Antibody Fv edits against a prophage protein

The target is a prophage protein from Enterobacterales: MRKEKCLEDAMNQVLQAQAVLSVWLKTTTTDDGDVPDMIDAVMTILNGAADVIAEHIPTGAGAENE

The starting Fv, with its heavy chain (HC) and light chain (LC) each numbered sequentially, is: VH: QVQLVQSGGGVVQPGRSLKLSCLASGYISDFSIINWVKQRPGRGLEWIGRILLVLDTTHYNQDFKDRFTISRDKSKNTLYLQMNSLRPEDTAVYYCAREFLNSAQDWGQGTLVTVSS VL: DIQMTQSPSTLSASVGDRVTITCKASENVRSYLSWYQQKPGKAPKLLIYGASNLQTGVPSRFSGSGSGTDFTLTISSLQPDDFATYYCGQDYGSLSTFGQGTKVEVK

Backbone model:
């Protein structure tokens, strides 16, 4: 049985995914072809999602405070 | 919430070495990135390099690559900037800054280094 | 390396003015562009991240726009607290660079 995920948990998961992508982007070079653009595409998809979730939580939280 | 408390600055002669410290108080995510930034008196910001904490890897501005080294002591929650073969143009305030989501969100108070004979 | 060029280098303005600062990248940095404010003797403070996202605690009179190579920071109605130096910074890929700065001073 899986525990039910609260909005704060979902927000933090989005922020963690963005953090992973940000680190990954930093490791790319010109030798990586289209990889930087694919990372950017996912970052663009996620942009603003955590902020919207946070607006529906009584108290906001950042990824570093999980 | 994280605070970055810097130390280790001072006055040194040209050709000497100095190691700056950046103590992170509070929680730092494994996916945090710590940058070092130089600012000469009356001048703009200059990026020195970074350490990717989860990978324990570093990247450097080519201008500093041969003389400056970024490192971390995880047990002390402290980041270091080792500066070797110091020159008068290295006289500056040095900042450590925590990067999150590709922006430097938390900055240390800065450490003054003066290189003079 | 990606070069960041800010315009203007110095800007004289009065309280209430609309202030516009531009930043041009030598290569496409997508939206990985931040704006920082710095006052004398203080560390820089993040204002805008991801080209257009307002950092928590920053007044809504600040806004950012642009993507690719051309970016703008706008202060809709300048306040006394806004006289400072502003920097853009790019964080696309493994290297970062700052613009040379724009000083906003009292007219």
């Amino acid at each position: 049985m899986r525990k039910e995920k609260c909005l704060e948990d979902a927000m933090n998961q989005v922020l963690q995914a963005q953090a992973v992508l940000s680190v990954w982007l930093k490791t790319t070079t010109t030798d990586d072809g289209d990889v930087p653009d694919m990372i950017d595409a996912v970052m663009t998809i996620l942009n603003g999602a955590a902020d919207v979730i946070a607006e529906h939580i009584p108290t906001g939280a950042g990824a570093e405070n999980e | 919430q994280v605070q970055l408390v810097q130390s280790g600055g001072g006055v040194v002669q040209p050709g000497r070495s100095l190691k700056l410290s950046c103590l992170a108080s509070g929680y730092i995510s494994d996916f945090s990135i710590i940058n070092w930034v130089k600012q000469r008196p009356g001048r703009g910001l200059e990026w020195i390099g970074r350490i990717l904490l989860v990978l324990d890897t570093t990247h450097y501005n080519q201008d500093f690559k041969d003389r400056f080294t970024i490192s971390r002591d995880k047990s002390k929650n402290t980041l270091y900037l080792q500066m070797n073969s110091l020159r008068p143009e290295d006289t500056a305030v040095y900042y450590c800054a925590r990067e999150f989501l590709n922006s430097a969100q938390d900055w240390g108070q800065g450490t003054l280094v003066t290189v003079s004979s | 390396d990606i070069q960041m060029t800010q315009s203007p280098s110095t800007l004289s303005a009065s309280v209430g003015d609309r202030v516009t600062i531009t930043c041009k990248a030598s290569e496409n940095v997508r939206s990985y562009l931040s704006w920082y404010q710095q006052k004398p003797g203080k560390a820089p403070k993040l204002l805008i991240y991801g080209a257009s996202n307002l950092q928590t605690g920053v007044p809504s009179r600040f806004s950012g726009s642009g993507s690719g190579t051309d970016f703008t920071l706008t202060i809709s109605s300048l306040q006394p607290d806004d006289f400072a130096t502003y920097y853009c910074g790019q964080d696309y890929g493994s290297l970062s660079t700052f613009g040379q700065g724009t000083k906003v001073e009292v007219k």

All structures and binding effects here are model predictions, so experiments might show something different.

The first trial changes R to V at LC position 30, in CDR-L1, and the calculation disfavors it. The arginine forms a salt bridge with target D37 and lies against D40, whereas valine only grazes D40. A short, neutral side chain seems a poor match for this acidic patch of helix, and the starting design remains the parent sequence.

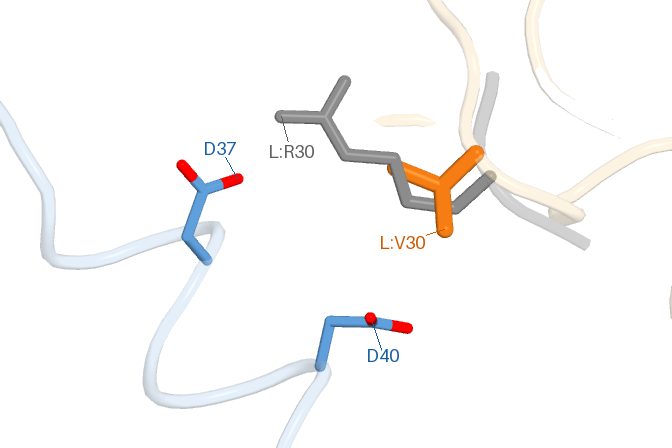
LC R to V at position 30 beside target D37 and D40, with the old side chain in gray, the new one in orange and target residues in blue. These views use one predicted model apiece and draw its polar contacts as dashes; the text counts only contacts that most of the models share.

Next comes F to L at HC position 31, in CDR-H1, which is favored. Phenylalanine rests on target A19, V20 and V23, a hydrophobic stretch of helix, and leucine keeps only the first two. Perhaps the smaller side chain fits these small residues more comfortably, though the contacts alone do not explain the gain. HC L31 enters the parent sequence.

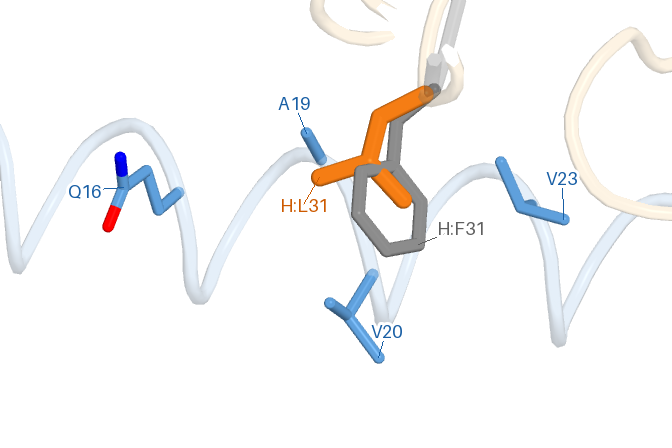
HC F to L at position 31, with target Q16, A19, V20 and V23.

With F to W at HC position 100, in CDR-H3, the calculation has no real preference. Phenylalanine touches target L15 and A19, while tryptophan holds only A19, and nearby HC N102 gains a backbone hydrogen bond to target S22. The larger ring brings no net benefit, so HC F100 stays.

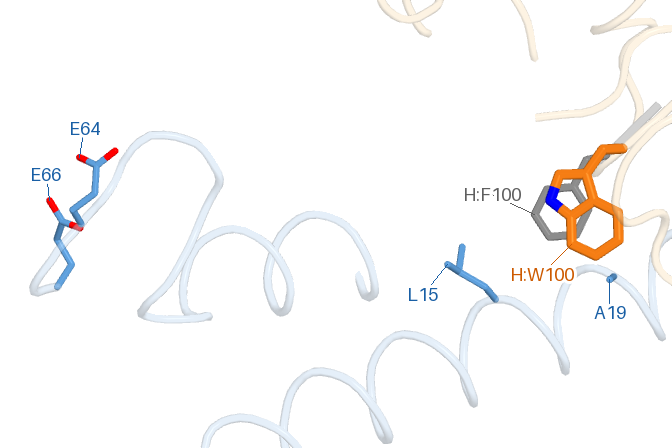
HC F to W at position 100, with target L15, A19, E64 and E66.

The calculation favors the following edit, G to R at LC position 93 in CDR-L3. Glycine merely brushes target L25 and K26, but arginine extends across the target's loop residues T28 and T29 to P36. Its neighbors engage too: LC Y92 gains contact with target P36 and a hydrogen bond to D37, and LC S94 makes a backbone-to-backbone hydrogen bond with target T28. This firmer seating of CDR-L3 apparently outweighs the loss of hydrogen bonds from LC Y49 to target D51 and from LC N53 to target N47. The edit is carried forward.

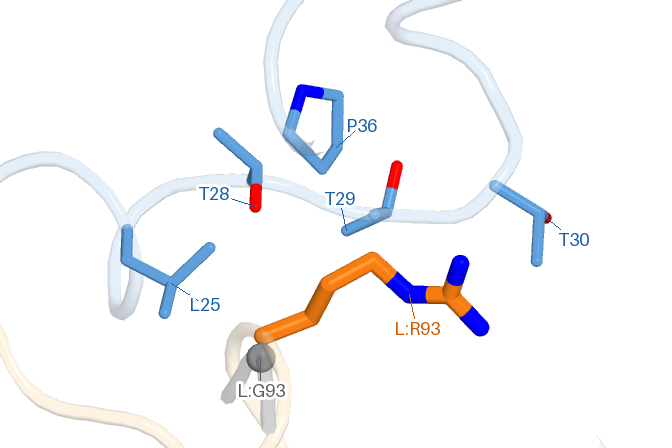
LC G to R at position 93, with target L25, T28, T29, T30 and P36.

Changing E to L at HC position 99, in CDR-H3, is strongly disfavored. The glutamate forms a salt bridge with target K26, and leucine finds no lasting contact at all. The surroundings shift as well: HC H59 replaces HC L52 against that lysine, and LC R93 picks up target L25, while LC Y92 loses target P36 and D37. The likely cost is leaving a charged lysine within the interface without its counter-charge. HC E99 is retained.

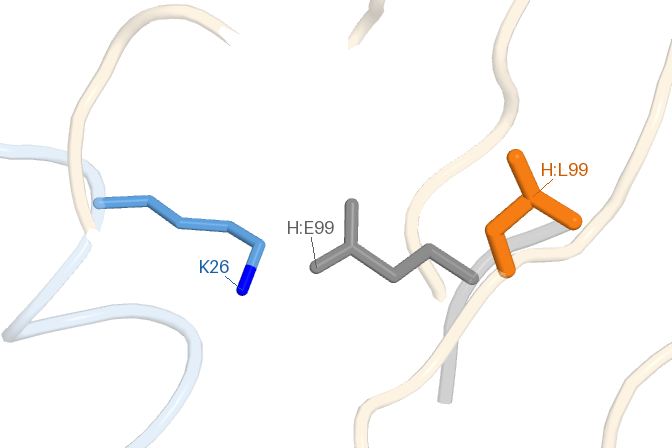
HC E to L at position 99, with target K26.

R to A at LC position 93 is disfavored by the calculation. Alanine still meets target T29 but gives up T28 and P36. A methyl group is presumably too short to span the loop as arginine does, and the parent sequence is unchanged.

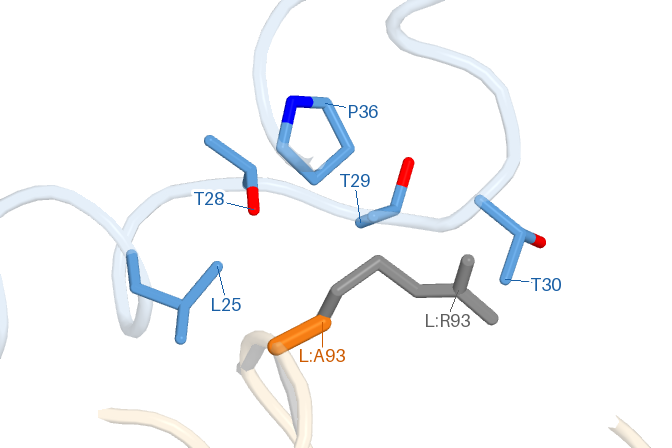
LC R to A at position 93, with target L25, T28, T29, T30 and P36.

At HC position 54, in CDR-H2, V to M comes out about even. Methionine turns a glancing contact with target V23 into a proper one. That valine already has hydrophobic partners in the HC, which may be why another adds little. The edit is not adopted.

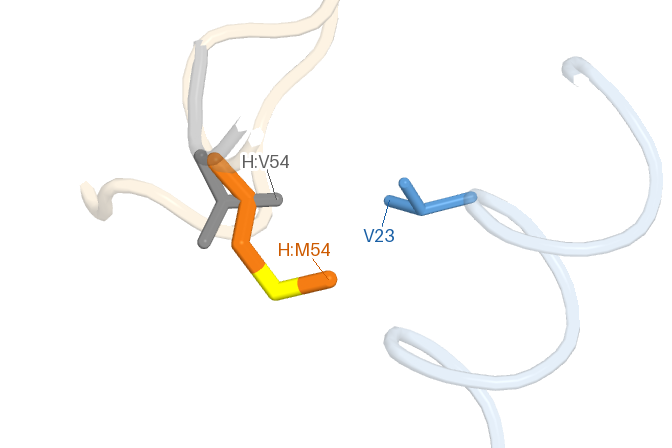
HC V to M at position 54, with target V23.

The calculation disfavors Y to I at LC position 32, in CDR-L1. Tyrosine lies against target L25 and D40 and hydrogen bonds to the latter, while isoleucine scarcely reaches either. Hydrogen bonds from LC Y92 to target D37 and from LC S94 to the backbone of target T28 also disappear. The shorter, branched side chain seems to leave this region underfilled, so the tyrosine stays.

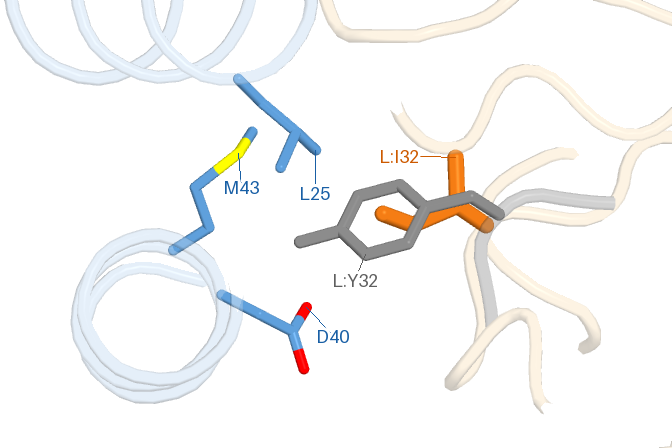
LC Y to I at position 32, with target L25, D40 and M43.

A second edit there, Y to R at LC position 32, is neither favored nor disfavored. Arginine maintains contact with target L25, although it loses D40 and brings a positive charge close to K26. Meanwhile HC L101 gains a backbone hydrogen bond to target S22, and HC N102 loses its bonds to target S22 and K26. Taken with the isoleucine result, this suggests that reaching L25 matters more than the particular bond to D40. The parent sequence keeps LC Y32.

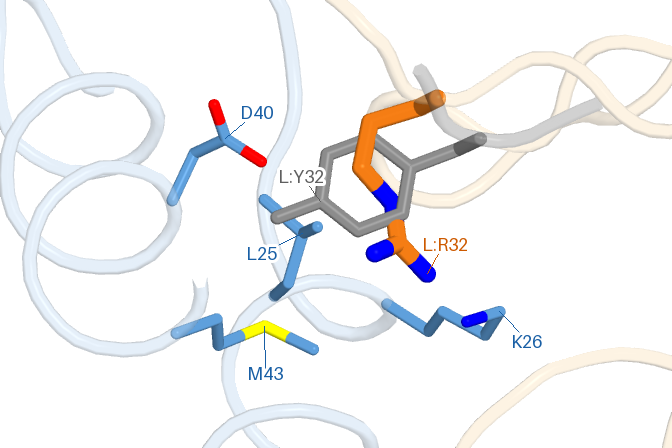
LC Y to R at position 32, with target L25, K26, D40 and M43.

The next trial combines three LC edits, R to G at position 30, Y to L at position 92 and R to G at position 93, and is heavily disfavored. LC G30 loses the salt bridge to target D37 and the contact with D40. LC L92 lets go of target P36 and D37 and only skims L25, and LC G93 leaves the target loop for a faint touch on K26. LC S94 also loses its hydrogen bonds to target T28, and HC L52 slips off target K26. The cost cannot be divided among the edits, though it agrees with the earlier results of shortening either arginine. None is kept.

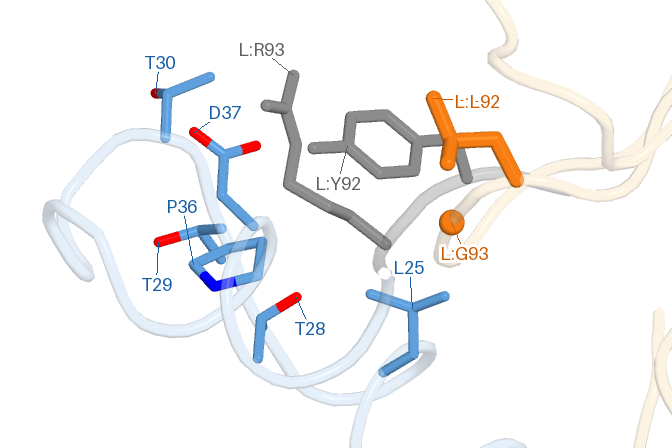
LC R to G at position 93 and Y to L at position 92, with target L25, T28, T29, T30, P36 and D37.

Another trial combines L to F at HC position 101, T to Y at LC position 56 and S to D at LC position 94, and the calculation favors the set. In CDR-H3, leucine touches target Q18 and A19, whereas phenylalanine meets Q18 and M43 and makes a backbone hydrogen bond to S22. LC position 56, in CDR-L2, has no steady contact before or after. In CDR-L3, LC D94 preserves the backbone-to-backbone bond with target T28 but drops the serine's additional bond there. Hydrogen bonds from HC N102 to target S22 and K26 and from LC Y92 to target D37 are lost too. The contacts do not single out a cause, and all three edits join the parent sequence.

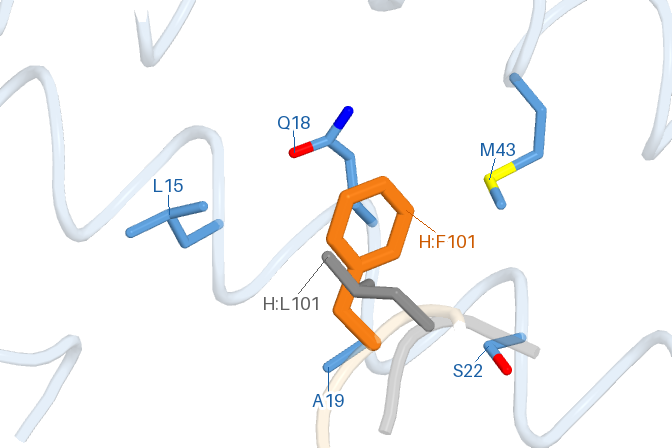
HC L to F at position 101, with target L15, Q18, A19, S22 and M43.

Y to W at LC position 92, in CDR-L3, is favored by the calculation. Tyrosine in this parent sequence contacts target L25 and P36, and tryptophan covers both along with D37 and D40. HC F101 also gains target L15. The broad indole ring probably buries more of the surface formed by these two helical segments, and it is carried forward.

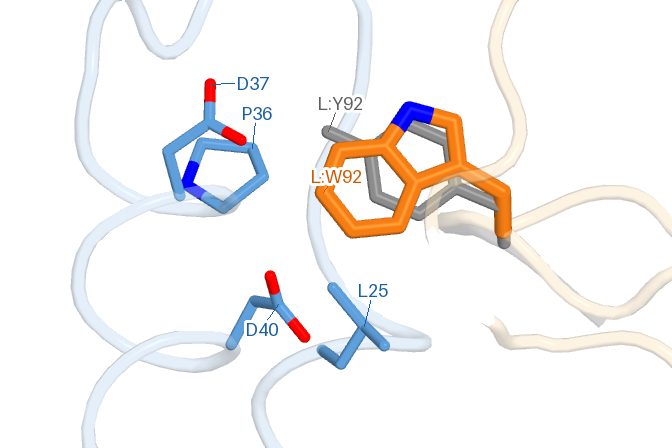
LC Y to W at position 92, with target L25, P36, D37 and D40.

Replacing R with N at LC position 93 is disfavored. Arginine by now lies along target T28, T29, T30 and P36, while asparagine has only marginal contact with L25, K26 and T28. HC F101 also loses its backbone bond to target S22. Polarity alone seems insufficient; as with glycine and alanine, reach is probably what is missing. LC R93 stays.

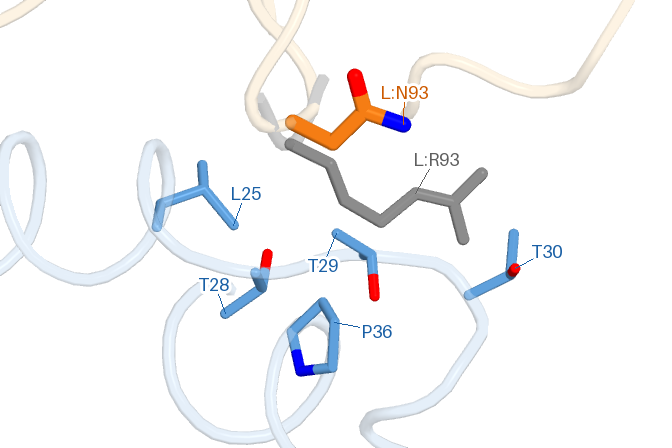
LC R to N at position 93, with target L25, T28, T29, T30 and P36.

The calculation is indifferent to L to M at HC position 52, in CDR-H2. Both residues contact target V23 and K26, and methionine adds T27. LC D91 gains contact with target K26 as HC I33 loses it, so the packing looks more redistributed than improved. Leucine is retained.

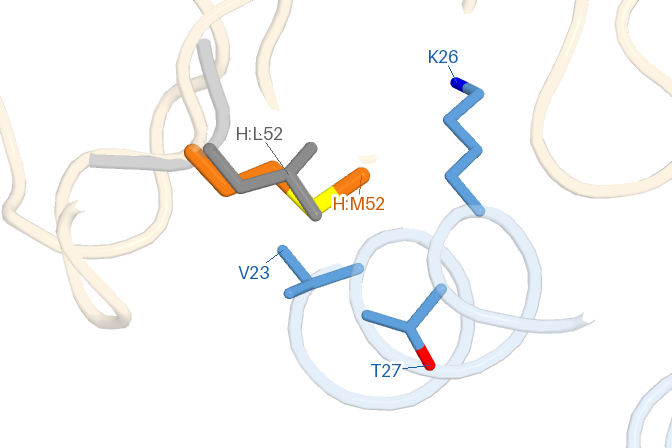
HC L to M at position 52, with target V23, K26 and T27.

F to V at HC position 101 makes little difference to the calculation. Valine keeps target Q18 and A19 but loses L15, M43 and the backbone bond to S22, and HC F100 also loses target L15. The contacts do not explain this tolerance, which cautions against crediting the phenylalanine for the earlier three-edit gain. The parent sequence stands.

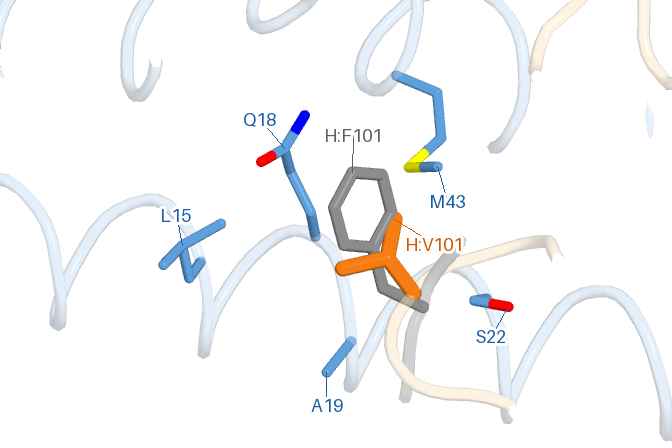
HC F to V at position 101, with target L15, Q18, A19, S22 and M43.

The best design carries HC L31 and F101 with LC Y56, W92, R93 and D94. It is strongly favored over the start, and its interface is predicted with confidence: VH: QVQLVQSGGGVVQPGRSLKLSCLASGYISDLSIINWVKQRPGRGLEWIGRILLVLDTTHYNQDFKDRFTISRDKSKNTLYLQMNSLRPEDTAVYYCAREFFNSAQDWGQGTLVTVSS VL: DIQMTQSPSTLSASVGDRVTITCKASENVRSYLSWYQQKPGKAPKLLIYGASNLQYGVPSRFSGSGSGTDFTLTISSLQPDDFATYYCGQDWRDLSTFGQGTKVEVK

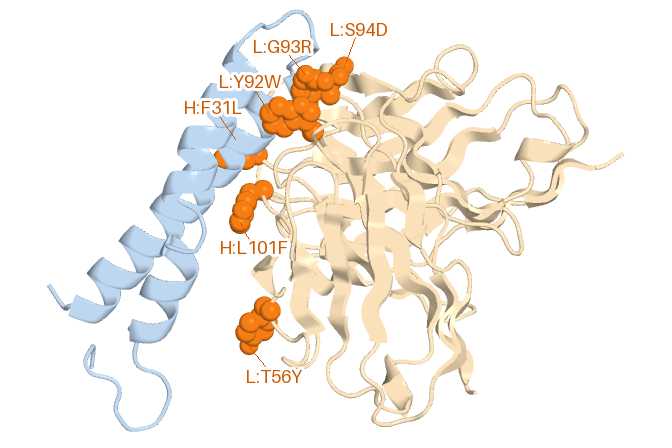
The whole final complex, with the target in pale blue, the binder in pale orange and the side chains that differ from the start as orange spheres.

Against this target, the predictions favor charge pairing at two places: an acidic HC E99 for target K26, and a basic LC R30 for the patch at target D37 and D40. They also favor side chains with reach, namely tryptophan at LC 92 over target L25, P36, D37 and D40, arginine at LC 93 along the target's threonine loop, and tyrosine or arginine at LC 32 against target L25.

On the target helix bearing A19, V20 and V23, moderate hydrophobic residues appear sufficient. Leucine is preferred to phenylalanine at HC 31, and extra size or length at HC 52, 54, 100 and 101 earns no clear predicted benefit by itself. The changes to avoid are removing the acid at HC 99 and shortening the LC side chains at 30, 32 and 93, with the largest predicted penalties coming from losing that acid or trimming LC 30, 92 and 93 together.